Antibody Fv design against a Desulfobotulus nucleotidyltransferase domain-containing protein

Target sequence: MEGDRAFGLPDGVLAKIIEAVFACEGVRELLLFGSRAKGNFRTGSDIDLALVGEGLTLKDLNRIRVRLDDLCLPYTIDLVDYGNIQDLRVKAHIDRKGIVLASRNEKKAVPFCQ

Starting Fv, numbered sequentially along each chain: VH: EVQLVESGGGLIQPGGSLRLSCAASGFTLRPDYMSWVRQAPGKGLEWVSVIWRLDETFYADSVKGRFTISRDNSKNTLYLQMSSLRAEDTAVYYCARDYNILDHYWGQGTMVTVSS VL: DIQMTQSPFTLSASVGDRVTITCRASQSIDDDLNWYQQKPGKAPKLLIYAADRLASGVPSRFSGSESGTDFTLTISSLQPEDFATYYCQQDYDVIVTFGQGTKVEIK

Predicted structure:
Amino acid sequence: MEGDRAFGLPDGVLAKIIEAVFACEGVRELLLFGSRAKGNFRTGSDIDLALVGEGLTLKDLNRIRVRLDDLCLPYTIDLVDYGNIQDLRVKAHIDRKGIVLASRNEKKAVPFCQ
Amino acid sequence: EVQLVESGGGLIQPGGSLRLSCAASGFTLRPDYMSWVRQAPGKGLEWVSVIWRLDETFYADSVKGRFTISRDNSKNTLYLQMSSLRAEDTAVYYCARDYNILDHYWGQGTMVTVSS
Amino acid sequence: DIQMTQSPFTLSASVGDRVTITCRASQSIDDDLNWYQQKPGKAPKLLIYAADRLASGVPSRFSGSESGTDFTLTISSLQPEDFATYYCQQDYDVIVTFGQGTKVEIK
Repeated sequence: MEGDRAFGLPDGVLAKIIEAVFACEGVRELLLFGSRAKGNFRTGSDIDLALVGEGLTLKDLNRIRVRLDDLCLPYTIDLVDYGNIQDLRVKAHIDRKGIVLASRNEKKAVPFCQ
Repeated sequence: EVQLVESGGGLIQPGGSLRLSCAASGFTLRPDYMSWVRQAPGKGLEWVSVIWRLDETFYADSVKGRFTISRDNSKNTLYLQMSSLRAEDTAVYYCARDYNILDHYWGQGTMVTVSS
Repeated sequence: DIQMTQSPFTLSASVGDRVTITCRASQSIDDDLNWYQQKPGKAPKLLIYAADRLASGVPSRFSGSESGTDFTLTISSLQPEDFATYYCQQDYDVIVTFGQGTKVEIK
């Protein structure tokens, strides 16, 4: 898949992130944006992630953040809800340059976010 | 393979209305950034409108309030509803699909002529 | 709106020539600059995105570069199929704008 190697991250990091995020049933898509998506990242660059889904709540986002923290990865992970983004240039960047890391296209028995 | 085919162009009088369609074919499993771009005869390209992932829409000032972009994902079709048409709206209208920064697809265009 | 000023308006060249087209943005647009090629009667085709990245299937004779708000499209050795009109486009802002175009003609 196009997201696993091209973003300056060790093998398996993205897979762990995707698994943690999609444990929340309400998430339909996960996108990478920011410097890693543009290709101008540095070794210590953040992992900027956008969630697309219906009815994602603050509780949902916080639970996902906890799951991501539990991975104990040596990266800062910034997670935003696409539908709640107020800065239109950030939203434009995500729509134009964001890279879909994964989408929910098959039913699996995954834990609900709540 | 993704194809975009515009239709609905034609000759219309000033003040009239017209609905353009852009039929997409090929598998699309994800929301896309889709837009309309027009080109008046002998002139350059002018961006008209865009629809984003959650159906948020934006318009060039020249068409704001007169044109409406919309999408029917069940039919894989983009629309441009044009009203209060003016002579300066005369152009070839292209639809374009941005899947990501690496893939840009354009239709062949449909001609709209606004003349009495 | 962000204005994109393209130069030259028309350029005459021969097969094999090195061709350079410039585009200046009216404000900083980061690297959010695309180049399109359009042949008569055809839709535009993306050549370069993010200022300097080749689109899929585009020959390596095309290249892009940036310096501040100045952007350059270069064709290292012009081929017969490269006679066309070229447009720059910024997609930094919510409102997208194009340059006025550069027609590359046979000398």

All structures and binding outcomes here are computational predictions, and none was measured.

Candidate 1. VH Arg53Lys together with VL Asp32Arg gave a large predicted loss against the starting design. VH Arg53, in CDR-H2, had formed salt bridges with target Glu29 and Asp95 and lain against target Tyr82. VL Asp32, in CDR-L1, had paired with target Lys97. The mutant could not be placed reliably on the target. Lysine may bridge two acids less well than arginine, and a new arginine might repel target Lys97, but the two effects could not be separated. The starting design remained the current lead.

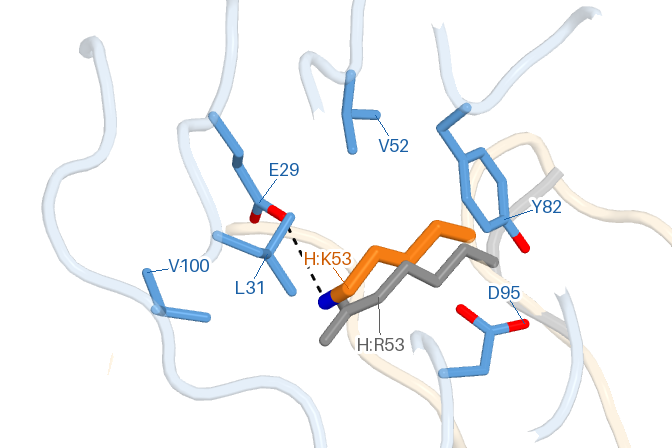
VH Arg53Lys is shown near target Glu29, Tyr82 and Asp95, with the old side chain gray, the new one orange and target residues blue. In every panel, a dashed line is a polar contact in that particular model; the text follows the consensus of the predictions, so the two can differ.

Candidate 2. VH Asp98Glu was predicted to be neutral. This CDR-H3 aspartate had no consistent contact with the target, and the longer glutamate only grazed target Arg96. VH Trp52 also picked up a contact with target Leu88. Keeping the charge at a peripheral position apparently changed little, and the mutation was not adopted.

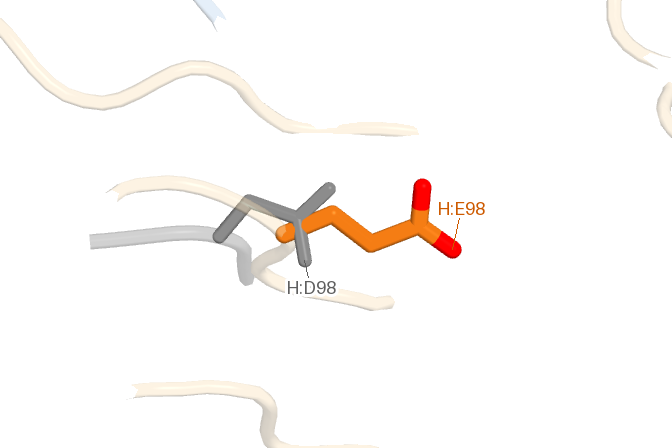
VH Asp98Glu is shown with the old binder overlaid on the new pose and no target residue near enough to draw.

Candidate 3. Combining VH Trp52Leu with VH Asp98Glu was predicted to be beneficial. In CDR-H2, the tryptophan had rested on target Lys91, Ala92 and Asp95, and leucine kept the contacts with Lys91 and Asp95. VH Glu98 again just brushed target Arg96. VH Arg53 gained a backbone hydrogen bond with target Asp95 and VL Val94 reached target Ala92, while VL Tyr92 lost its hydrogen bond to target Arg89. Since VH Asp98Glu alone had been neutral, the gain probably came from the leucine, whose smaller size may have let neighboring residues settle against the target helix. Both mutations were carried forward in the current lead.

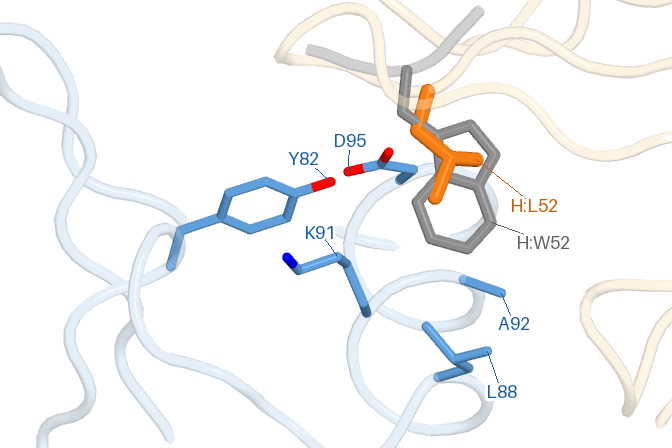
VH Trp52Leu is shown with target Tyr82, Leu88, Lys91, Ala92 and Asp95.

Candidate 4. VL Tyr92Trp was predicted to be harmless but brought no gain. Both rings lay against target Arg89 from CDR-L3, although the mutant lost the contact between VL Val94 and target Ala92. Aromatic faces suit arginine's flat guanidinium group, and a larger ring seemed to add nothing. Tyrosine stayed.

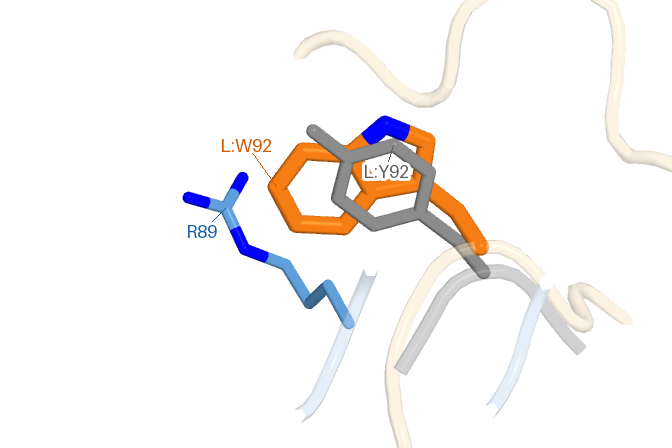
VL Tyr92Trp is shown beside target Arg89.

Candidate 5. VH Glu98Ile was predicted to destabilize the complex severely. The glutamate's faint contact with target Arg96 disappeared, and VH Leu52 no longer touched target Asp95. Such small changes did not explain so large a loss. An acid here may complement the nearby positive charge or support the shape of CDR-H3, which would fit the similar behavior of aspartate and glutamate. The mutation was dropped.

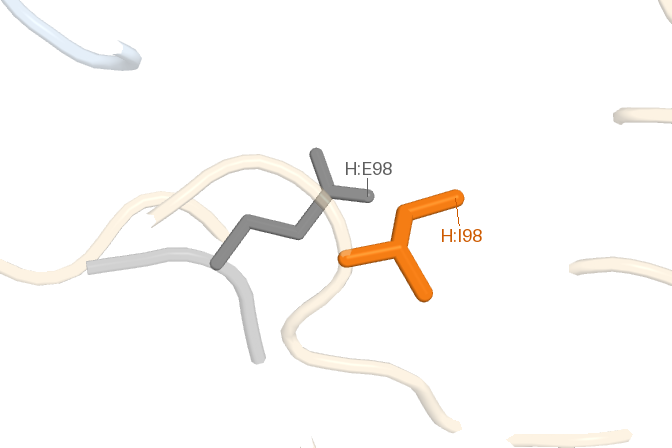
VH Glu98Ile is shown with the old binder superimposed on the new pose and no target residue within drawing range.

Candidate 6. The pair VL Arg53Leu and VL Asp91Gln was expected to reduce affinity. In the current lead, VL Arg53 of CDR-L2 lay against target Gly39 and hydrogen-bonded to its backbone, whereas leucine only skimmed target Lys38 and Gly39. At VL 91, in CDR-L3, glutamine preserved the packing and backbone hydrogen bond with target Arg96 but replaced the salt bridge to target Lys97 with a hydrogen bond. VL Asp32 lost its bridge to that lysine too. New contacts from VH Asn100 to target Ile99 and from VL Tyr92 to target Arg89 evidently did not compensate. Either mutation could have been responsible, and neither was kept.

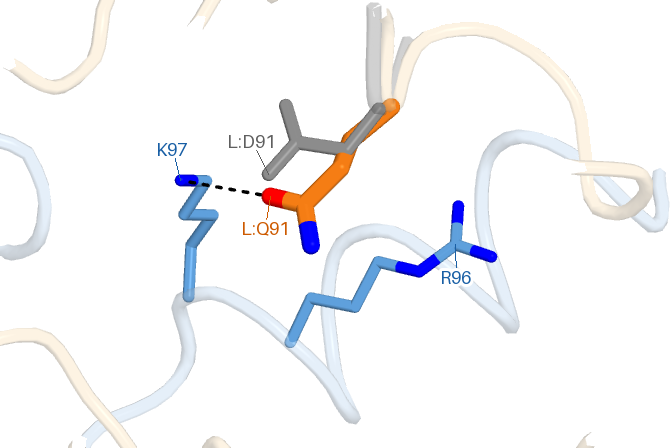
VL Asp91Gln is shown with target Arg96 and Lys97.

Candidate 7. VH Tyr33Met with VL Val94Ile left predicted affinity about the same. In CDR-H1, methionine packed against target Asp95 and Arg96 as tyrosine had, but without the hydrogen bond to Arg96. In CDR-L3, isoleucine reproduced valine's contact with target Ala92 and its backbone hydrogen bond to target Arg96. Packing may have mattered more than the tyrosine hydroxyl, although opposing effects could have canceled. The current lead was unchanged.

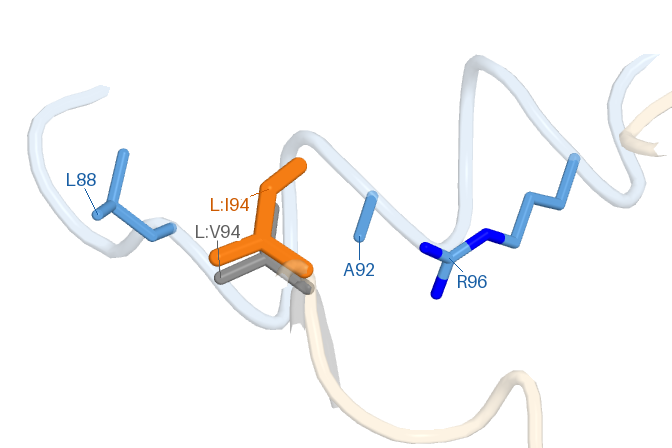
VL Val94Ile is shown among target Leu88, Ala92 and Arg96.

Candidate 8. VL Asp91Thr was predicted to be deleterious. Threonine maintained the contacts with target Arg96 and made hydrogen bonds with target Lys97, but the salt bridge to that lysine was gone. VH Glu98 gained packing and a salt bridge with target Arg96, while VL Val94 lost its backbone bond to that arginine and VH Leu52 lost contact with target Asp95. Together with candidate 6, this suggested that a neutral polar group could not stand in for the negative charge. Aspartate was retained.

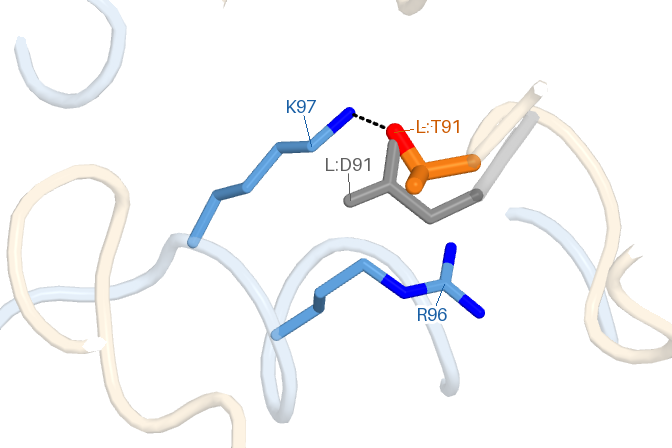
VL Asp91Thr is shown next to target Arg96 and Lys97.

Candidate 9. For VH Leu52Phe, the predicted effect was neutral. Phenylalanine touched target Lys91 and Asp95 as leucine had, and added target Ala92, which VL Val94 gave up. VL Arg53 also gained a hydrogen bond to the backbone of target Lys38. The site seemed to accept either hydrophobic side chain, both being smaller than the original tryptophan. Leucine stayed in the current lead.

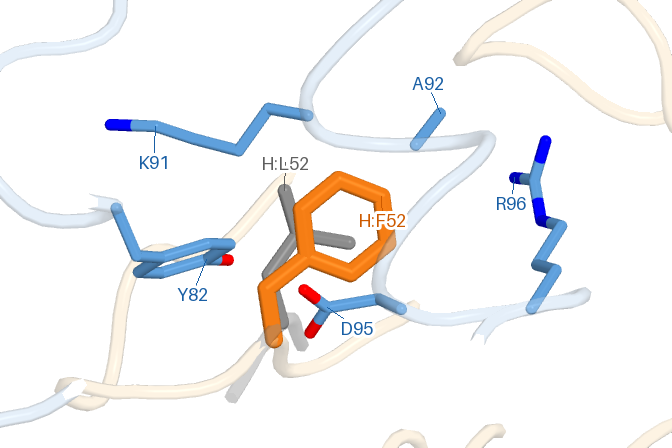
VH Leu52Phe is shown with target Tyr82, Lys91, Ala92, Asp95 and Arg96.

Candidate 10. A large predicted loss followed VL Asp32Ile. In the current lead, this aspartate formed salt bridges with both target Lys38 and Lys97, whereas isoleucine made no lasting contact. VL Tyr92 regained its hydrogen bond to target Arg89, to little apparent effect. Two lysines converging on one site probably called for an acid, a reading consistent with candidate 1, which had placed arginine there. The mutation was discarded.

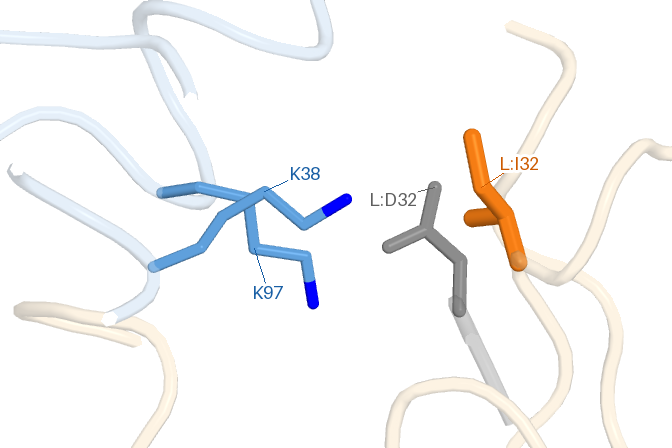
VL Asp32Ile is shown with target Lys38 and Lys97.

Candidate 11. VH Asn100Asp was expected to enhance affinity. The CDR-H3 asparagine had only grazed target Arg96 and Gly98, and aspartate had no consistent contact at all. Elsewhere, VH Asp32 came to rest on target Asp95 and VH Tyr99 on target Lys97. Meanwhile target Arg96 lost its hydrogen bond with VH Tyr33 and both its packing and backbone bond with VL Asp91. The benefit therefore appeared indirect, perhaps from a repositioned loop or longer-range attraction to this basic patch. This candidate became the current lead.

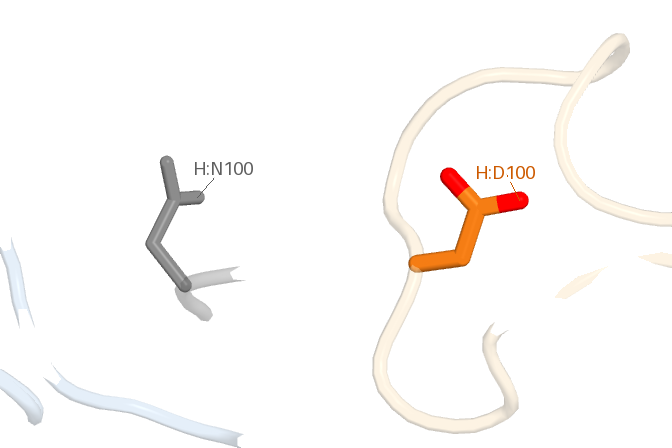
VH Asn100Asp is shown with the old binder laid over the new pose and no target residue close enough to include.

Candidate 12. VH Asp32Ala was predicted to be harmful. The CDR-H1 aspartate had packed against target Asp95, a contact alanine did not maintain. The binder shifted, and VH Arg53 lost contact with target Val52, while VL Asp91 recovered its contacts with target Arg96. Two acids would not attract each other, so the aspartate more plausibly contributed shape or loop support. It was left in place.

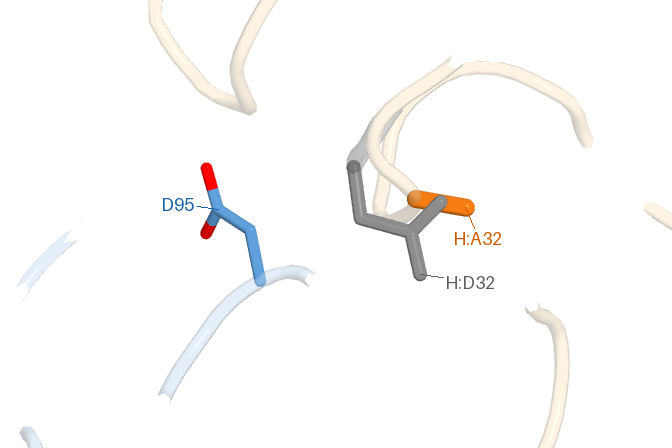
VH Asp32Ala is shown beside target Asp95.

Candidate 13. VL Asp52Ser made no appreciable predicted difference. Neither side chain at this CDR-L2 position engaged the target consistently, which suggested that not every acid on the binder contributed. The current lead stood.

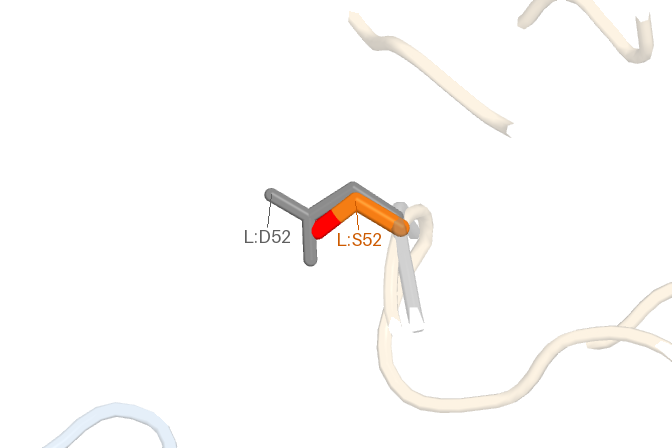
VL Asp52Ser is shown with no target residue near enough to draw.

Candidate 14. VH Tyr99Leu was predicted to be strongly deleterious. The CDR-H3 tyrosine had lain against target Lys97, whereas leucine only brushed target Arg96 and Gly98. VH Asp32 left target Asp95, and VH Tyr33 and VL Asp91 regained their contacts with target Arg96, reversing the rearrangement seen in candidate 11. The aromatic ring may have offered the lysine a broad, electron-rich surface and helped hold the loop in position. Tyrosine was kept.

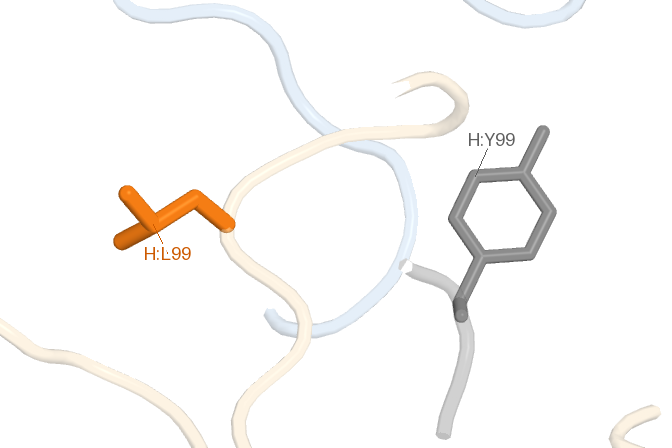
VH Tyr99Leu is shown with the old binder overlaid on the new pose and no target residue within drawing range.

Candidate 15. VL Tyr92Phe was predicted to be neutral. Phenylalanine lay against target Arg89 just as tyrosine had, suggesting that the hydroxyl was dispensable. The mutation was not adopted.

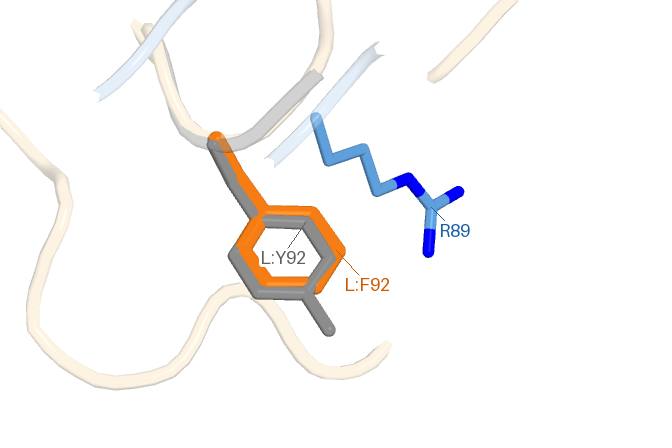
VL Tyr92Phe is shown against target Arg89.

The best design overall was candidate 11, carrying VH Trp52Leu, Asp98Glu and Asn100Asp. It showed a large predicted gain over the start, with moderate confidence in the modelled interface.

Final sequence: VH: EVQLVESGGGLIQPGGSLRLSCAASGFTLRPDYMSWVRQAPGKGLEWVSVILRLDETFYADSVKGRFTISRDNSKNTLYLQMSSLRAEDTAVYYCAREYDILDHYWGQGTMVTVSS VL: DIQMTQSPFTLSASVGDRVTITCRASQSIDDDLNWYQQKPGKAPKLLIYAADRLASGVPSRFSGSESGTDFTLTISSLQPEDFATYYCQQDYDVIVTFGQGTKVEIK

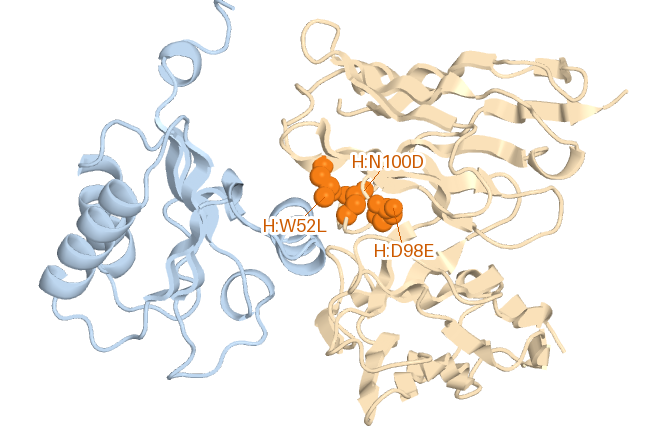
The whole final complex is shown with the target pale blue, the binder pale orange and side chains that differ from the start as orange spheres.

For this target, the predictions favored acids facing its basic surface: VL Asp32 between target Lys38 and Lys97, and VL Asp91 at target Lys97. They also favored acids at VH 98 and 100, despite little direct contact. Packing was best served by tyrosine at VH 99 against target Lys97, aspartate over alanine at VH 32, and leucine or phenylalanine at VH 52 near target Asp95. All three aromatics tried at VL 92 suited target Arg89, and VL 52 tolerated serine.

The final model also placed VH Arg53 across target Glu29 and Asp95, VH Glu56 at target Lys91, and VL Asp31 at target Lys38. VH Tyr33, Leu54 and Phe58 packed against target Arg96, Tyr82 and Leu88, respectively, while the backbone of VL 93 and 94 held target Arg96. None of these positions was tested alone. The predictions argued most strongly against putting isoleucine in place of the acids at VL 32 or VH 98 and against replacing the ring at VH 99 with leucine, and more moderately against removing the charge at VL 91.